# Antibody variants against 50S ribosomal protein L33

Target, 50S ribosomal protein L33: MAFADKNPKGVTYYLHTMVVRLKGSGKKQTIYYFARKVGRNALDRVPSGYKVIHSRRTGLPLLKKG

Starting antibody Fv, with heavy and light chains each numbered sequentially: VH: QVQLVQSGAEVKKPGSSVKVSCKASGGNFSFMFIHWVRQAPGQGLEWMGIIIIMHGKTYYNQRFKGRVTITADESTSTAYMELSSLRSEDTAVYYCARVSVDTDPKMAIDVWGQGTLVTVSS VL: DIVMTQTPLSLSVTPGQPASISCRSSQSLLSSNGYTFLHWYLQKPGQSPQLLIYEVSNRDSGVPDRFSGSGSGTDFTLKISRVEAEDVGVYYCMQDVYLSPTFGQGTKLEIK

All structures were computed, and every binding outcome was inferred from them rather than measured.

## Heavy CDR1 and CDR2

Trial 1 made the change heavy Asn28Asp, at a CDR1 position with no consistent target contact. Predicted binding was about the same, and the parent sequence was kept. The aspartate formed a salt bridge with target Arg36, and heavy Phe31 also met that arginine. However, heavy Ile52 lost target Ile31 and heavy Met54 lost target Leu62, so gains and losses may have cancelled.

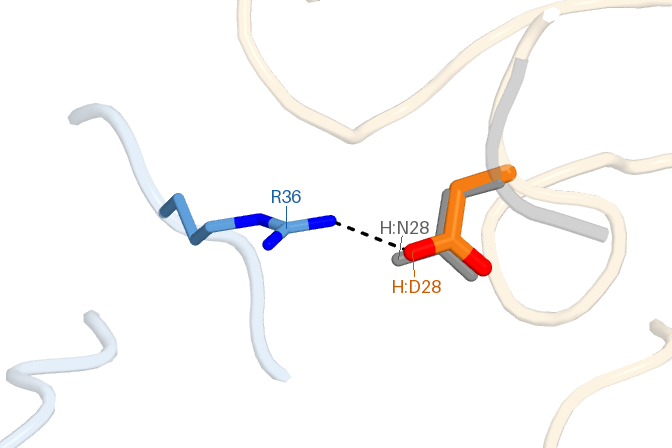
Heavy Asn28Asp beside target Arg36, with the old side chain in gray, the new one in orange and the target in blue. These views use one predicted model apiece and draw its polar contacts as dashes; some don't hold up in repeat predictions, and the text doesn't count them.

Trial 2 tested heavy Ile52Tyr in CDR2, where the isoleucine rested against target Ile31. The variant was predicted to bind worse and was dropped. The tyrosine could not be placed with confidence, so no contacts explained the result. Its ring may have been too bulky for the space.

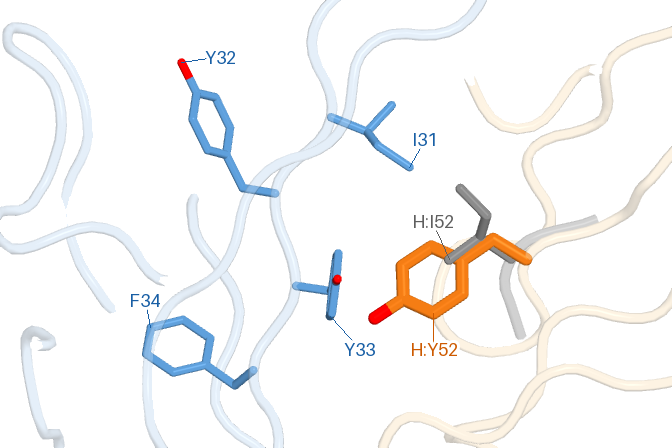
Heavy Ile52Tyr with target Ile31, Tyr32, Tyr33 and Phe34.

In trial 3, heavy His55Leu replaced a CDR2 histidine that only grazed target Tyr32 and Leu62. This design was predicted to bind better and became the parent sequence. The leucine settled against target Ile31, while heavy Ile52 lost that contact, heavy Met54 left target Leu62, and light Asn33 lost its hydrogen bond to the target Arg40 backbone. Pairing a nonpolar side chain with the target's isoleucine probably outweighed those losses.

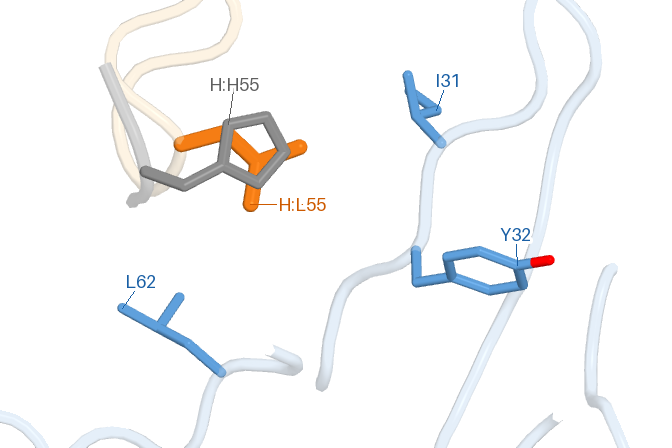
Heavy His55Leu with target Ile31, Tyr32 and Leu62.

## Light CDR3 and heavy CDR2 along the target strands

Trial 4 introduced light Tyr98His. The tyrosine lay across target Val19, Val20, Arg21 and Lys28, and its backbone was hydrogen-bonded to that of Arg21. Binding was predicted to be worse, so tyrosine stayed. Histidine kept most of these interactions and added a hydrogen bond to the target Val19 backbone, but no longer reached Lys28. The larger ring's coverage seemed to matter more than the added bond.

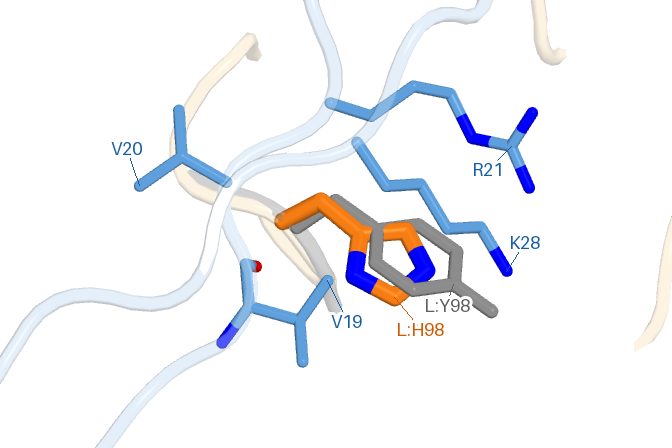
Light Tyr98His with target Val19, Val20, Arg21 and Lys28.

Heavy Leu55Met, in trial 5, altered the residue resting on target Ile31. The variant was predicted to bind worse and was set aside. Methionine still touched Ile31, but heavy Tyr59 lost target Gln29 and heavy Gln62 lost target Gly24. Nonpolar character alone was apparently not enough, and the branched, less flexible leucine may have fitted more snugly.

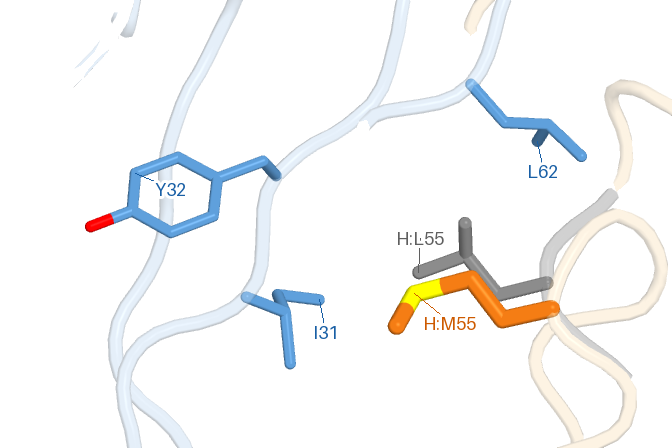
Heavy Leu55Met with target Ile31, Tyr32 and Leu62.

## The target loop from Arg36 to Asn41

Trial 6 made light Asn33Leu in CDR1, where the asparagine was hydrogen-bonded to target Asn41. The prediction was for worse binding, and the change was discarded. Leucine remained against Asn41, but its side chain could not form a hydrogen bond, which probably made it a poor partner for this polar loop.

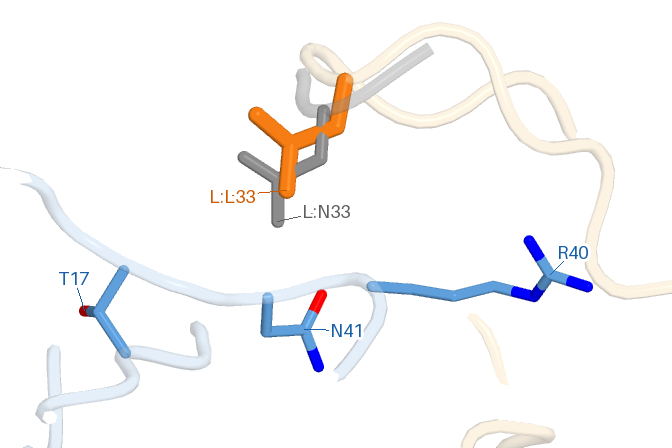
Light Asn33Leu with target Thr17, Arg40 and Asn41.

In trial 7, light Tyr54Trp enlarged a framework residue that only brushed target Arg40. Predicted binding was essentially unchanged, and the parent sequence stood. Tryptophan made equally marginal contact, suggesting that the position lay too far out for a larger ring to matter.

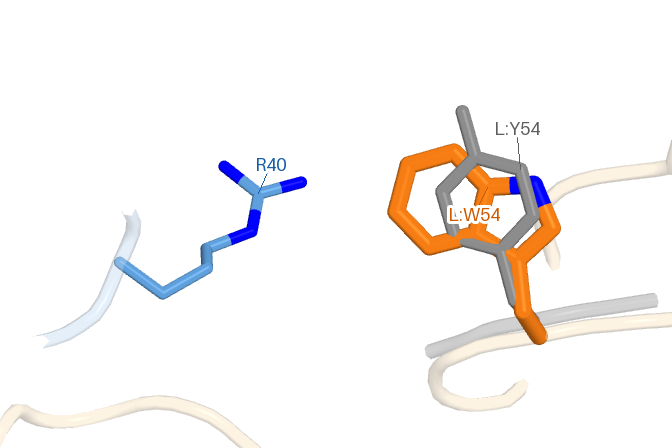
Light Tyr54Trp with target Arg40.

Trial 8 applied heavy Asn28Asp to the parent sequence now carrying heavy Leu55, in which the asparagine lightly touched target Arg36. The variant was predicted to bind better, and the change was carried forward. Aspartate formed a salt bridge with Arg36, and heavy Asp102 gained a hydrogen bond to that arginine's backbone, although heavy Tyr59 lost target Gln29. The charge pairing may have paid off here because the CDR2 contacts lost in trial 1 had already been given up when Leu55 came in.

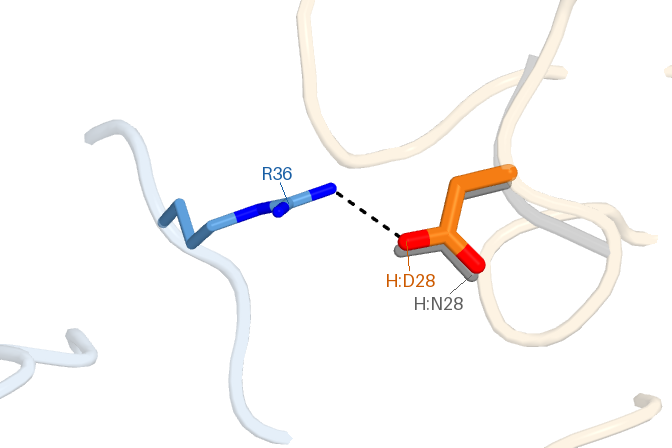
Heavy Asn28Asp with target Arg36.

Trial 9 tested heavy Asp102Phe in CDR3. The aspartate lay against target Arg36, holding it through a salt bridge and a hydrogen bond to its backbone. This design was predicted to bind far worse and was rejected. Phenylalanine touched the arginine but made neither polar interaction. The heavy Asp28 salt bridge also disappeared, as did contact between heavy Met107 and target Arg40. Heavy Asp102 probably both balanced the charge of Arg36 and positioned it for the other aspartate.

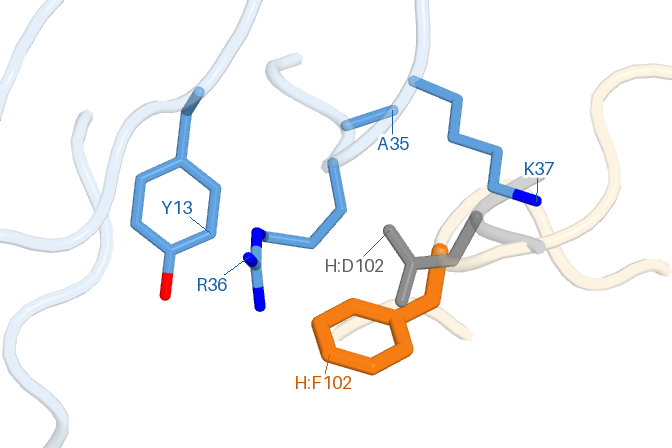
Heavy Asp102Phe with target Tyr13, Ala35, Arg36 and Lys37.

## The nonpolar surface of the target strands

In trial 10, heavy Phe31His replaced a CDR1 ring nestled among target Tyr13, Ala35, Arg36 and Leu60. Predicted binding was worse, so phenylalanine was retained. Histidine kept Ala35 and formed a hydrogen bond to the target Phe34 backbone, but lost the other contacts. As at light position 98, a new hydrogen bond apparently did not repay the loss of broad aromatic packing.

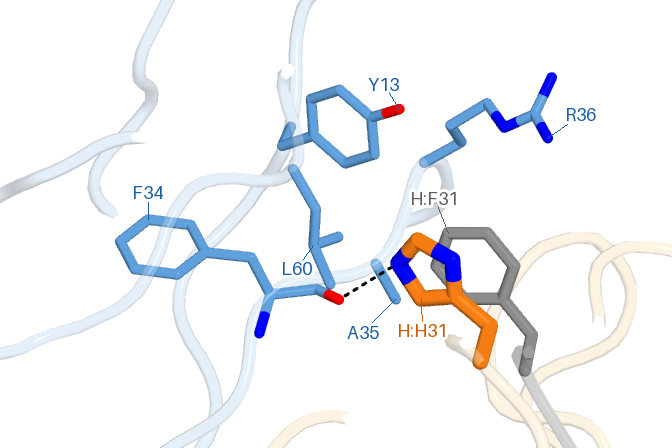
Heavy Phe31His with target Tyr13, Phe34, Ala35, Arg36 and Leu60.

Trial 11 introduced heavy Lys57Trp at a CDR2 position that scarcely reached target Ile31. The variant was predicted to bind worse and was not kept. Tryptophan lay against target Gln29 and Ile31, but the backbone hydrogen bond between light Tyr98 and target Arg21 was lost. The bulky ring may have shifted how the target sat, though the contacts alone did not establish a cause.

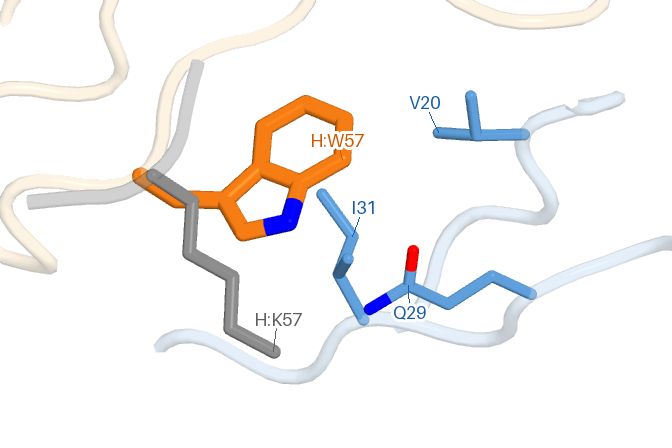
Heavy Lys57Trp with target Val20, Gln29 and Ile31.

Light Asp96Ser, in trial 12, changed a CDR3 residue that had no stable contact with the target. The design was predicted to bind better and became the parent sequence. Serine itself only skimmed target Met18. Elsewhere, heavy Tyr59 gained contact with target Gln29 and Ile31, and light Asn33 exchanged its hydrogen bond to target Asn41 for one to the Ala42 backbone. Heavy Met107 lost target Arg40, and light Tyr98 lost its backbone pairing with target Arg21, so that pairing was evidently dispensable here. The benefit was probably indirect, perhaps from removing a charge near a nonpolar surface.

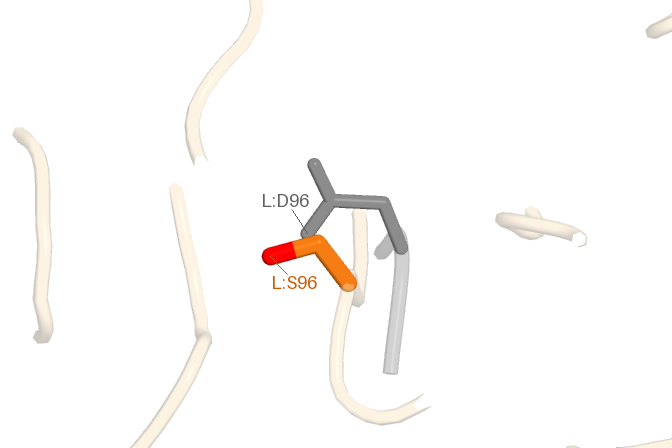
Light Asp96Ser, with no target residue near enough to be drawn.

Trial 13 made heavy Tyr59Leu. This CDR2 tyrosine spanned target Val20, Leu22, Gln29 and Ile31 and was hydrogen-bonded to Gln29. Worse binding was predicted, and the change was dropped. Of those partners, leucine reached only Val20. Heavy Lys57 gained contact with target Ile31, while heavy Thr103 lost a backbone hydrogen bond with target Lys37. Leucine likely lacked the reach and the polar tip needed to bridge this patch.

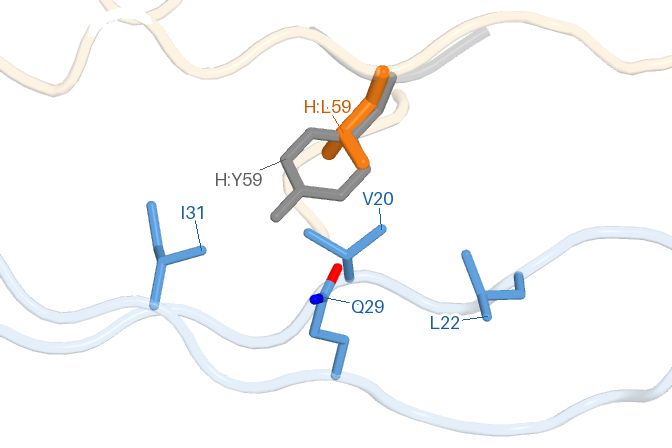
Heavy Tyr59Leu with target Val20, Leu22, Gln29 and Ile31.

In trial 14, heavy Phe33Ile replaced a CDR1 ring that leaned on target Tyr33. The variant was predicted to bind worse, leaving the parent sequence in place. Isoleucine touched target Met18 instead, and several light chain interactions disappeared, including the salt bridge from light Asp1 to target Lys23. Contact between the aromatic rings may have helped seat the wider interface.

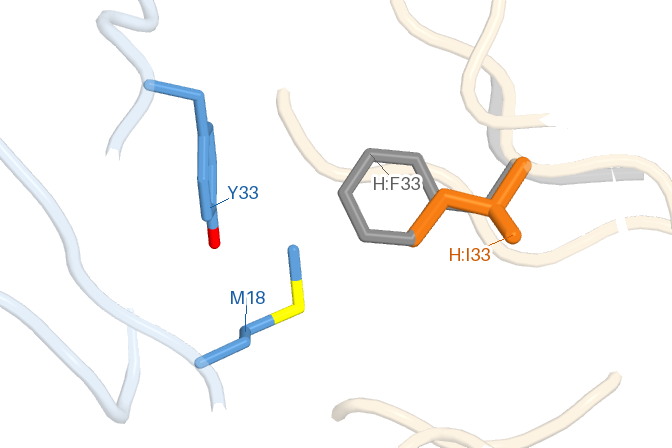
Heavy Phe33Ile with target Met18 and Tyr33.

## The light chain around target Arg40

Trial 15 tested light Tyr35Trp in CDR1, where the tyrosine lay against target Arg40. The variant was predicted to bind about as well as the parent sequence and was not adopted. Tryptophan kept the contact, although hydrogen bonds from heavy Tyr59 to target Gln29 and from light Asn33 to the target Ala42 backbone were lost. Either ring seemed to offer the arginine a suitable flat surface.

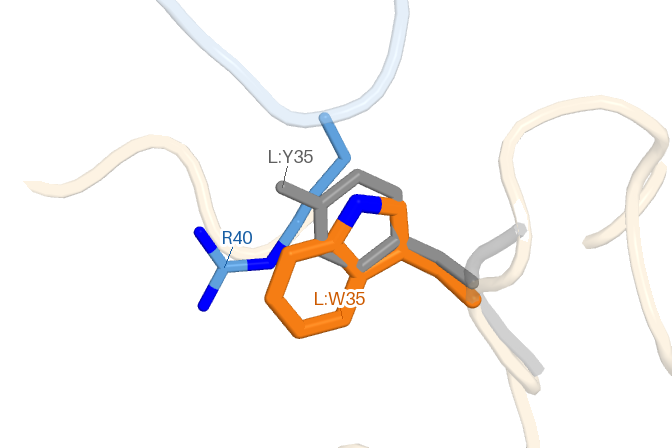
Light Tyr35Trp with target Arg40.

Trial 16 introduced light Glu55Arg in CDR2, where the glutamate touched target Arg40 and formed a salt bridge with it. Binding was predicted to be far worse, and glutamate was kept. The new arginine still contacted Arg40, placing positive charges side by side, and hydrogen bonds to target Arg21, Lys37 and Ala42 were lost elsewhere. Turning attraction into repulsion was the likely cause.

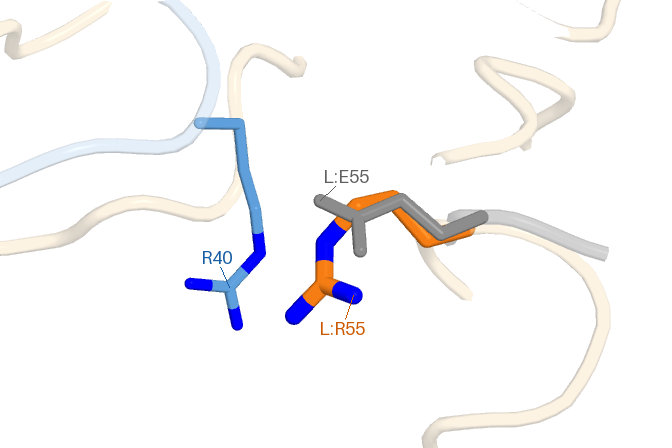
Light Glu55Arg with target Arg40.

## The whole interface

The best design carried heavy Asn28Asp + heavy His55Leu + light Asp96Ser. It was predicted to bind far better than the starting antibody, and its interface was modelled with moderate confidence.

Final sequence: VH: QVQLVQSGAEVKKPGSSVKVSCKASGGDFSFMFIHWVRQAPGQGLEWMGIIIIMLGKTYYNQRFKGRVTITADESTSTAYMELSSLRSEDTAVYYCARVSVDTDPKMAIDVWGQGTLVTVSS VL: DIVMTQTPLSLSVTPGQPASISCRSSQSLLSSNGYTFLHWYLQKPGQSPQLLIYEVSNRDSGVPDRFSGSGSGTDFTLKISRVEAEDVGVYYCMQSVYLSPTFGQGTKLEIK

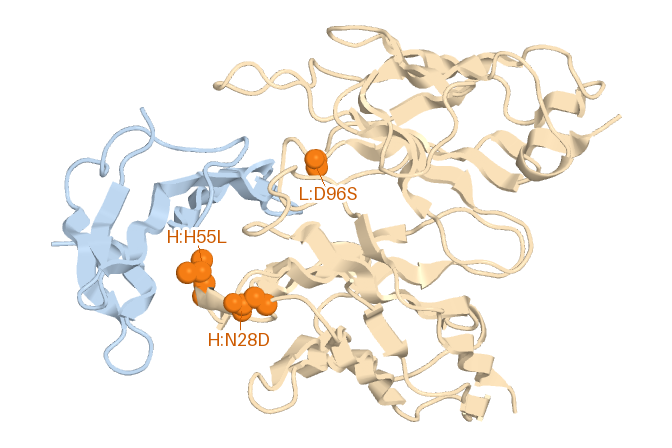
The final complex, with the target in pale blue, the antibody in pale orange and the side chains that differ from the start as orange spheres.

The predictions favored acidic partners for the target's loop arginines: aspartates at heavy 102 and 28 for Arg36, and glutamate at light 55 for Arg40. Replacing heavy Asp102 or light Glu55 caused the largest predicted losses, while heavy Asp28 helped only once heavy Leu55 was present. Along the same loop, light 33 did better with a hydrogen-bonding asparagine than with leucine, and light 35 accepted tyrosine or tryptophan.

On the target strands, the predictions favored broad aromatic side chains: heavy Phe31 against target Tyr13 and Leu60, heavy Phe33 against target Tyr33, heavy Tyr59 across target Val20, Leu22, Gln29 and Ile31, and light Tyr98 along target Val19, Arg21 and Lys28. Near target Ile31 they preferred branched aliphatic residues, isoleucine at heavy 52 and leucine at heavy 55. At light 96, a small neutral serine was preferred to aspartate.

The changes to avoid, by these predictions, were removing or reversing the charges facing the loop arginines, exchanging well-packed rings for histidine or aliphatic residues, and adding bulky rings at heavy 52 or 57.